User: The target is cell division protein FtsK from Pseudonocardiaceae: MDDVEGSTLLADIASIFGADEDKLWSETVVSRLAELRPSVYGPWAEQESKAMAAQLAATLKPYGVRTGQVWGTDSATGKGANRRGITRDDITGAITDGD

The starting antibody Fv, numbered sequentially along each chain, is: VH: EVQLQQSGPELVQPGASVKISCKTSGYTFTKLEMHWVKQSHGKSLEWIGGIFPGEGNASYKQSFKDKATLTVDKSSSTAYMELNSLTSEDSAVYYCATGLFLYWGQGTLVTVSA VL: DILLTQSPAILSVSPGERVSFSCRASQSVAYLLHWFQQRINGSPRLLIEYASRLQSGIPSRFSGSGSGTDFTLTINSVESEDIADYYCQQVLSSPLTFGSGTKLEIK

A model of the two together, with the target as the first chain:
């Protein structure tokens, strides 16, 4: 079971944003990644939400992508919340910058 | 094994509507975006739009916003695309695709006859 | 919308030859470009993701290269089963767009 390459990681994250989605909670990102590539991202989704966010933040740090506060609505409860998340623009910026 | 099984061919009159289904199995339906793609005879592929079944949010290419409506039924793991006000220019094969276009349905031929 | 232009429209080669398909984007798509094969009466089949990543189960004779605006799909020794249409697709920005296609014929 191989670790994901950084260029593949950034592209996978960009891919799991819906066209109308500008920002996502880290837990949503991890959940969608785990379904996209279970052998690579599945273990990430076996953690609690705080640990998922920490995993994603640590993995993105080398690429200059920082997590931040993202307002969203919890689909299970219908209530709004601020949680750690990322924006599409930060991901696509990291992809196009190529650093 | 991931499978996307589309509904069968449609022969319809101009002005009618058609609703194409895409029944899925082998993955968690609510967690992957479902895309719809048009292919007219002898022409390239054209992205119509996509929907995340869990959230229900859909997005469309601008030219399809008044033509196509994407919906899902989570209980049956089935995605739908409705095409309205059909004209001969809507005659095409329509595909559903998911897993970042790794998995495709077999296609549904829509023929709009005069 | 990002236009993808594939050239030539038709490639005609002999078995065993090396063939290259060109895809040119109207603006940079970085490496977010995919390649598909579509055989007659078949659905598109993903060959290459992210410009150069060969999909599991695809023969190693297929490879992809390029970034930005210029991309190439290569078959290093064409076999008869490779008769198909080939499409590129960008997935960087909405709307997602496909190239015009290149038909591969075997002499």
């Amino acid at each position: 079971m191989d670790d994901v390459e950084g260029s593949t990681l950034l592209a996978d994250i960009a891919s799991i944003f819906g066209a109308d989605e500008d920002k996502l909670w880290s837990e949503t990102v991890v959940s969608r990644l785990a379904e996209l590539r279970p052998s690579v991202y599945g273990p990430w989704a076996e953690q609690e939400s705080k640990a998922m966010a920490a995993q994603l933040a640590a993995t993105l740090k080398p690429y200059g992508v920082r997590t931040g506060q993202v307002w969203g609505t919890d689909s299970a409860t219908g209530k709004g919340a601020n949680r750690r998340g990322i924006t599409r623009d930060d991901i696509t910026g990291a992809i196009t910058d190529g650093d | 094994e991931v499978q996307l099984q589309q509904s069968g061919p449609e022969l319809v009159q101009p002005g009618a509507s058609v609703k194409i289904s895409c029944k899925t199995s082998g993955y968690t339906f609510t967690k992957l975006e479902m895309h719809w793609v048009k292919q007219s005879h002898g022409k390239s592929l054209e992205w119509i739009g996509g929907i995340f079944p869990g959230e229900g949010n859909a997005s469309y290419k601008q030219s399809f916003k008044d033509k196509a409506t994407l919906t899902v039924d989570k209980s049956s793991s089935t995605a739908y695309m409705e095409l309205n006000s059909l004209t001969s220019e809507d005659s095409a094969v329509y595909y559903c695709a998911t897993g970042l276009f790794l998995y495709w349905g077999q296609g549904t031929l829509v023929t709009v006859s005069a | 919308d990002i236009l993808l232009t594939q050239s030539p429209a038709i490639l005609s080669v002999s078995p065993g030859e090396r063939v290259s398909f060109s895809c040119r984007a109207s603006q940079s798509v970085a490496y977010l470009l995919h390649w598909f094969q579509q055989r007659i009466n078949g659905s598109p089949r993903l060959l290459i993701e992210y410009a150069s990543r060969l999909q599991s189960g695809i023969p190693s004779r297929f490879s992809g290269s390029g970034s930005g605006t210029d991309f190439t799909l290569t078959i290093n020794s064409v076999e008869s089963e490779d008769i198909a249409d080939y499409y590129c697709q960008q997935v960087l920005s909405s709307p997602l767009t496909f190239g015009s296609g290149t038909k591969l014929e075997i002499k």

Advisor: All structures here are models, and the binding effects are predicted from them rather than measured.

User: What does light-chain Tyr31Phe do in the first trial?

Advisor: It ranks about level with the starting design, which remains the reference. Phenylalanine loses the hydrogen bond to the backbone of target Ser7 but still rests against Ser7, Ala11 and Ile95, suggesting that the hydroxyl is dispensable.

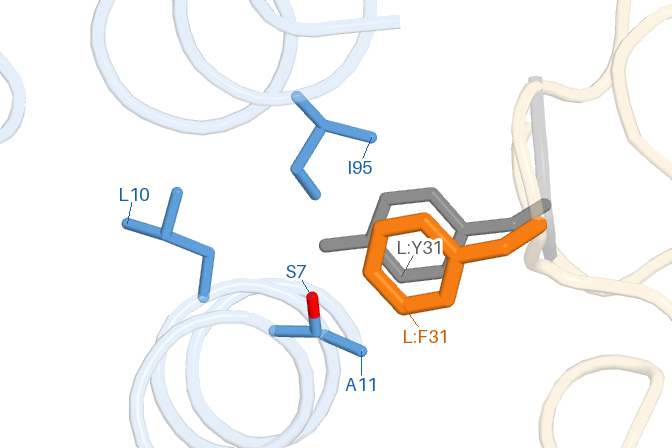
Light-chain Tyr31Phe is shown with the old side chain gray, the new one orange, and target Ser7, Leu10, Ala11 and Ile95 blue. Here and below, any dashes link polar atoms that lie close in one sampled model; only those that persist from model to model count as bonds in the text.

User: What about light-chain Tyr50Asn?

Advisor: Predicted binding is far weaker. The tyrosine lies against target Ala11 and hydrogen-bonds to Asp12 and Ser15. Asparagine may be too short to span that helical surface, though the variant cannot be placed reliably enough to tell.

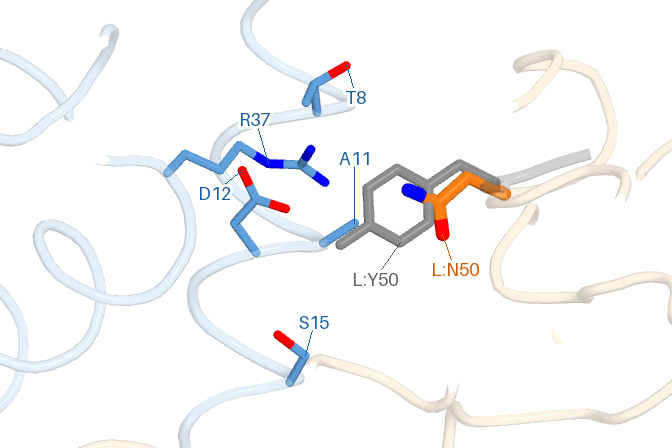
Light-chain Tyr50Asn appears with target Thr8, Ala11, Asp12, Ser15 and Arg37.

User: How does heavy-chain Leu32Pro fare?

Advisor: It scores far above the reference and replaces it. Leucine contacts target Glu35 and Leu36, while proline keeps Glu35. Heavy-chain Thr30 also takes over from neighboring Lys31 in packing against that glutamate. Proline restricts the backbone, so the gain may come from a better-shaped CDR-H1 loop.

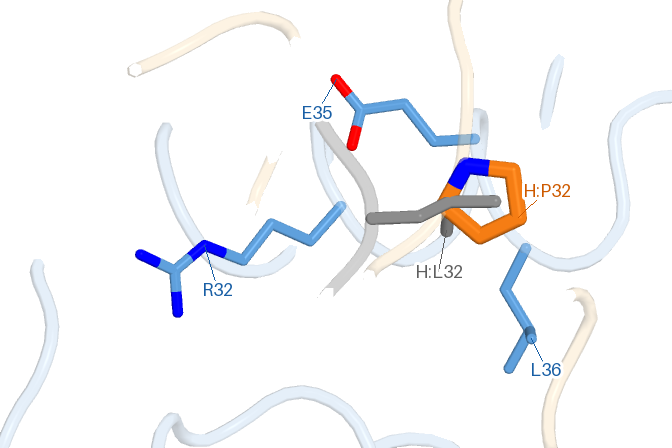
Heavy-chain Leu32Pro is drawn beside target Arg32, Glu35 and Leu36.

User: And heavy-chain Leu102Val?

Advisor: The ranking hardly moves, so leucine stays. Neither side chain at this CDR-H3 position makes lasting contact with the target, which probably explains the tolerance.

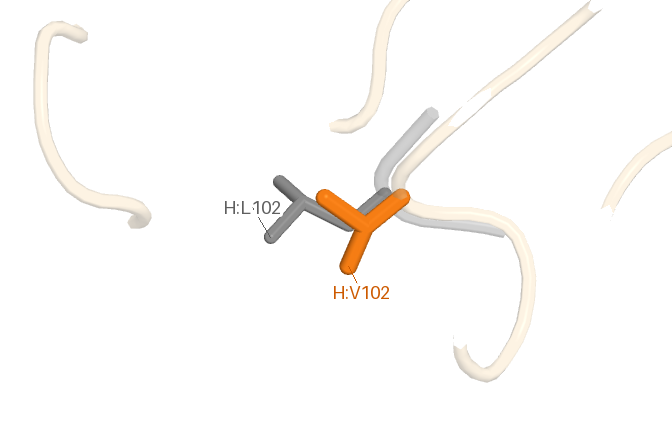
Heavy-chain Leu102Val has no target residue near enough to draw.

User: What happens with light-chain Glu49Asp?

Advisor: It underperforms badly in silico. This framework glutamate forms a salt bridge with target Arg37. Aspartate keeps the charge but is one carbon shorter, so reach may be the problem, although the variant's binding geometry is uncertain.

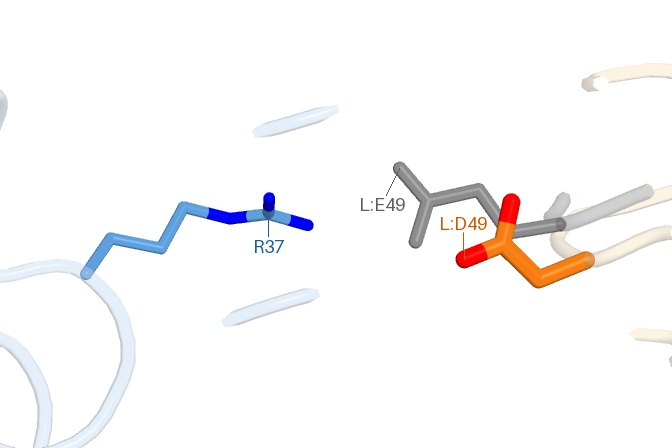
Light-chain Glu49Asp is shown with target Arg37.

User: How does heavy-chain Pro32Arg compare?

Advisor: It ranks far worse. Proline sits against target Glu35, whereas the arginine variant has no dependable placement. A positive charge might seem suited to that glutamate, but losing proline's compact shape and rigidity plausibly matters more.

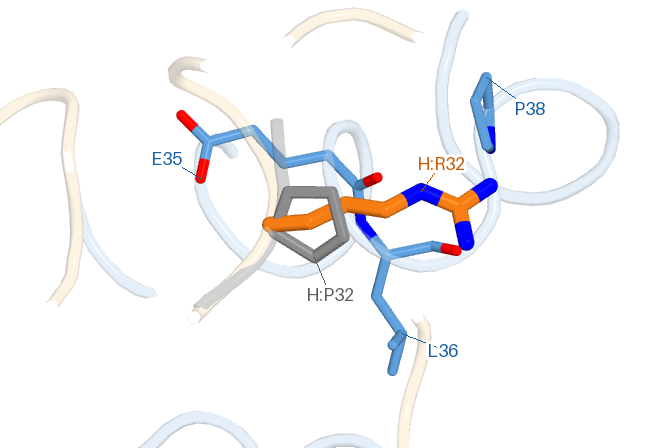
Heavy-chain Pro32Arg is overlaid on the earlier design's pose, with target Glu35, Leu36 and Pro38.

User: What does light-chain Tyr50Ser do?

Advisor: This edit is expected to hurt greatly. In the current reference, tyrosine covers target Thr8 and Ala11 and hydrogen-bonds to Asp12. Serine's contacts are unresolved, but together with asparagine it suggests that a small polar group cannot replace the ring.

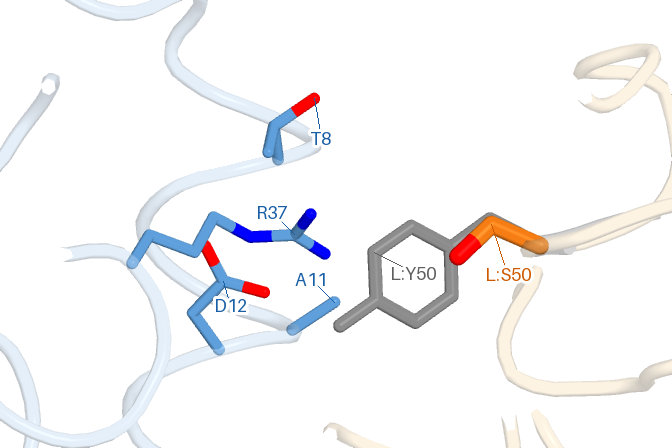
Light-chain Tyr50Ser is superimposed on the earlier design's pose, with target Thr8, Ala11, Asp12 and Arg37.

User: And heavy-chain Lys31Pro?

Advisor: It outperforms the reference in silico and is carried forward alongside heavy-chain Pro32. Lysine and proline both only graze target Glu35, so their contacts do not explain the gain. Adjacent prolines may steady the loop further.

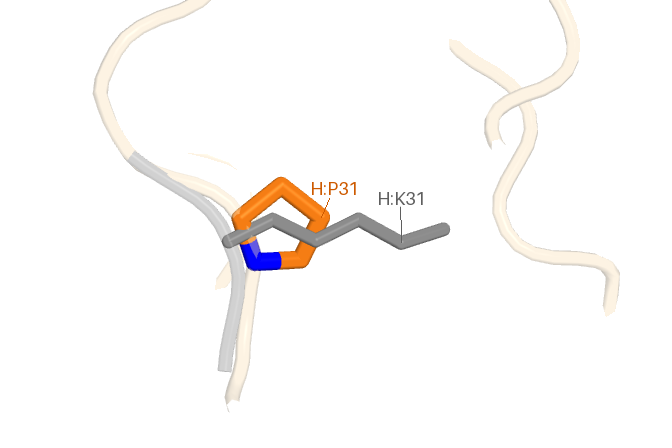
Heavy-chain Lys31Pro appears with no target residue close enough to include.

User: What about heavy-chain Phe52Gln?

Advisor: Predicted binding is essentially unchanged, and phenylalanine stays. Its ring meets target Gly18 and Arg32, while glutamine retains only Arg32. An aromatic ring therefore seems optional here.

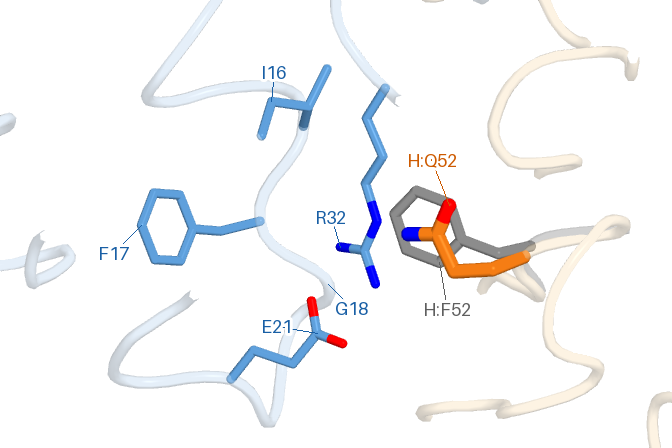
Heavy-chain Phe52Gln is drawn with target Ile16, Phe17, Gly18, Glu21 and Arg32.

User: How does heavy-chain Pro32Lys fare?

Advisor: It scores far below the reference, whose proline now nestles against target Glu35 and Leu36. Lysine merely brushes Glu35 and Pro38. Heavy-chain Leu100 gains packing with target Leu36 and Arg37, but heavy-chain Thr30, Trp47 and Ser59 lose theirs with target Glu35, Ala19 and Asp20, respectively. The edit appears to shift how the heavy chain sits.

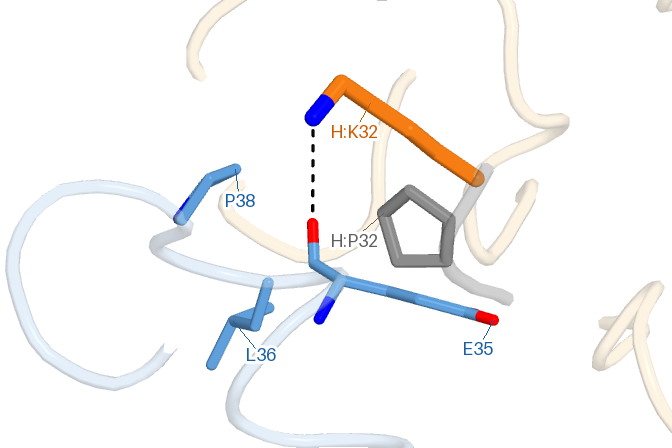
Heavy-chain Pro32Lys is shown beside target Glu35, Leu36 and Pro38.

User: What happens with heavy-chain Phe52Val?

Advisor: Predicted binding is much weaker. Valine keeps target Arg32 and loses Gly18, but so does glutamine, so that loss alone is no explanation. Here heavy-chain Thr30 and Trp47 also lose their packing against target Glu35 and Ala19. The short, branched side chain may disturb the wider fit, outweighing any relief as heavy-chain Glu55 parts from the similarly charged target Glu21.

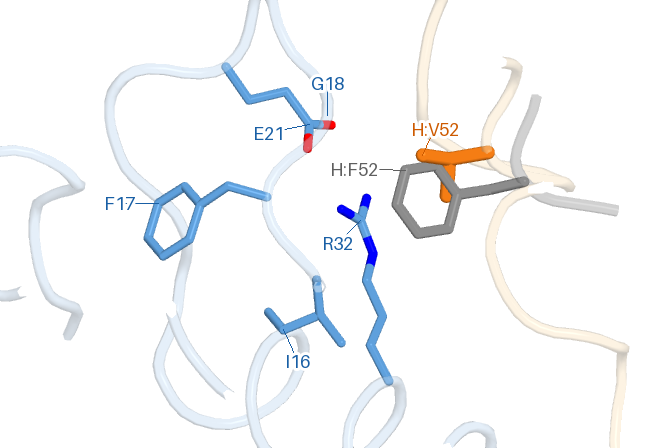
Heavy-chain Phe52Val appears with target Ile16, Phe17, Gly18, Glu21 and Arg32.

User: And heavy-chain Thr30Asn?

Advisor: It scores on a par with the reference and is not kept. Threonine leans on target Glu35, while asparagine only skims it, so this contact seems to contribute little by itself.

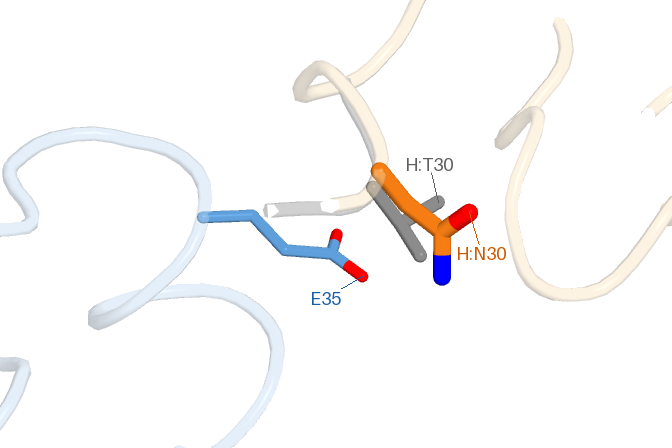
Heavy-chain Thr30Asn is drawn with target Glu35.

User: What does heavy-chain Gly99Ser do?

Advisor: It is expected neither to help nor to hurt, so glycine remains. Both residues make only glancing contact with target Leu36. There seems to be room for a small side chain, without any benefit.

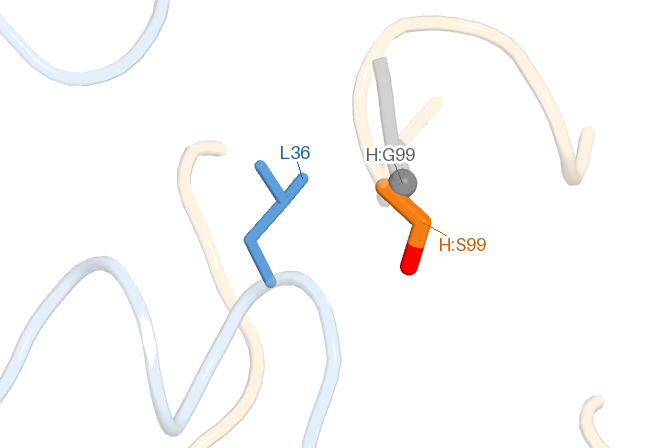
Heavy-chain Gly99Ser is shown near target Leu36.

User: How does heavy-chain Phe29Leu compare?

Advisor: It ranks about the same, leaving the reference unchanged. Leucine settles against target Pro38, which phenylalanine scarcely reaches. Closer packing at this spot apparently brings no net advantage.

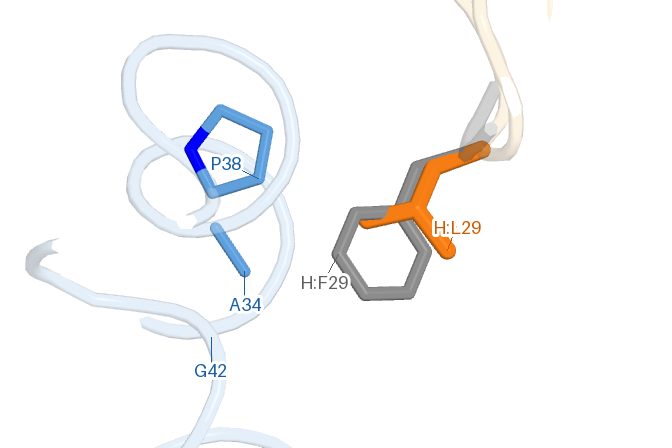
Heavy-chain Phe29Leu appears with target Ala34, Pro38 and Gly42.

User: What about heavy-chain Pro32Glu?

Advisor: It underperforms by a wide margin in silico. Proline's fit against target Glu35 and Leu36 gives way to an uncertain arrangement. Repulsion from Glu35 could contribute, but arginine and lysine also fare poorly, making the loss of a compact, rigid residue the likelier common cause.

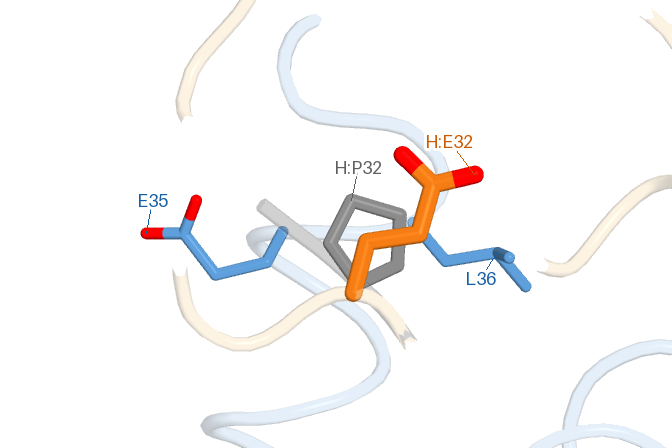
Heavy-chain Pro32Glu is drawn beside target Glu35 and Leu36.

User: And heavy-chain Glu55Ser?

Advisor: Predicted binding holds about steady, and the edit is not adopted. Glutamate forms a salt bridge with target Arg32 but also lies near the negative Glu21. Serine engages neither, so the lost attraction and relieved repulsion may cancel. Heavy-chain Trp47 also loses its packing with target Ala19, at no evident cost.

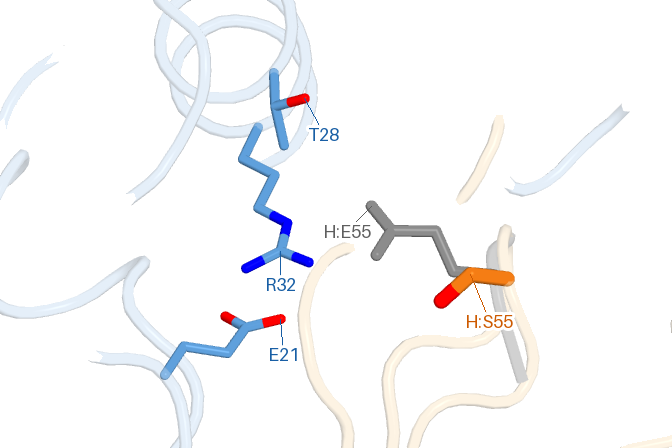
Heavy-chain Glu55Ser is shown with target Glu21, Thr28 and Arg32.

User: What happens with heavy-chain Asn57Asp?

Advisor: It ranks far worse. Asparagine hydrogen-bonds to target Glu21, whereas aspartate lacks the donor group and brings a negative charge beside it, the likely source of the penalty. Heavy-chain Thr30 and Trp47 also lose packing against target Glu35 and Ala19, and heavy-chain Glu55 is no longer close to target Glu21.

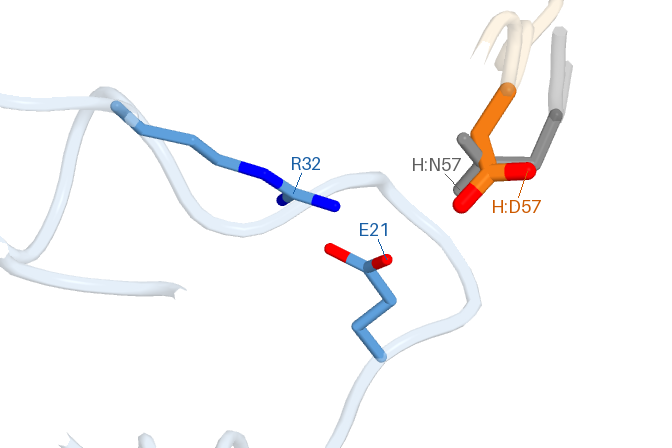
Heavy-chain Asn57Asp appears beside target Glu21 and Arg32.

User: Which design is best overall?

Advisor: The one carrying heavy-chain Lys31Pro/Leu32Pro scores far above the start and has a confidently predicted interface: VH: EVQLQQSGPELVQPGASVKISCKTSGYTFTPPEMHWVKQSHGKSLEWIGGIFPGEGNASYKQSFKDKATLTVDKSSSTAYMELNSLTSEDSAVYYCATGLFLYWGQGTLVTVSA VL: DILLTQSPAILSVSPGERVSFSCRASQSVAYLLHWFQQRINGSPRLLIEYASRLQSGIPSRFSGSGSGTDFTLTINSVESEDIADYYCQQVLSSPLTFGSGTKLEIK

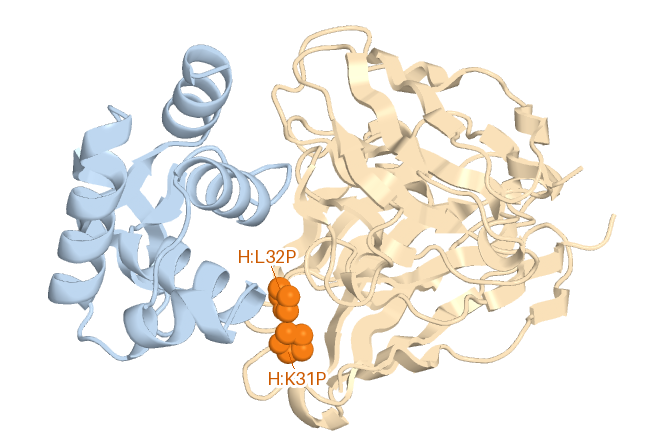
The whole final complex shows the target in pale blue, the binder in pale orange, and heavy-chain Lys31Pro/Leu32Pro as orange spheres.

User: What does this target want from a binder?

Advisor: The predictions favor proline at heavy-chain position 32, against target Glu35 and Leu36, with another at 31, probably to hold the loop's shape. They also favor a neutral hydrogen-bond donor, heavy-chain Asn57, facing target Glu21, and phenylalanine or glutamine at heavy-chain 52 against target Arg32.

On the light chain, they favor the large ring of Tyr50 over target Thr8, Ala11 and Asp12, and the full reach of Glu49 toward target Arg37. Light-chain 31 accepts tyrosine or phenylalanine against target Ser7, Ala11 and Ile95.

They disfavor long charged side chains at heavy-chain 32, valine at heavy-chain 52, a negative charge at heavy-chain 57, and shorter side chains at light-chain 49 and 50.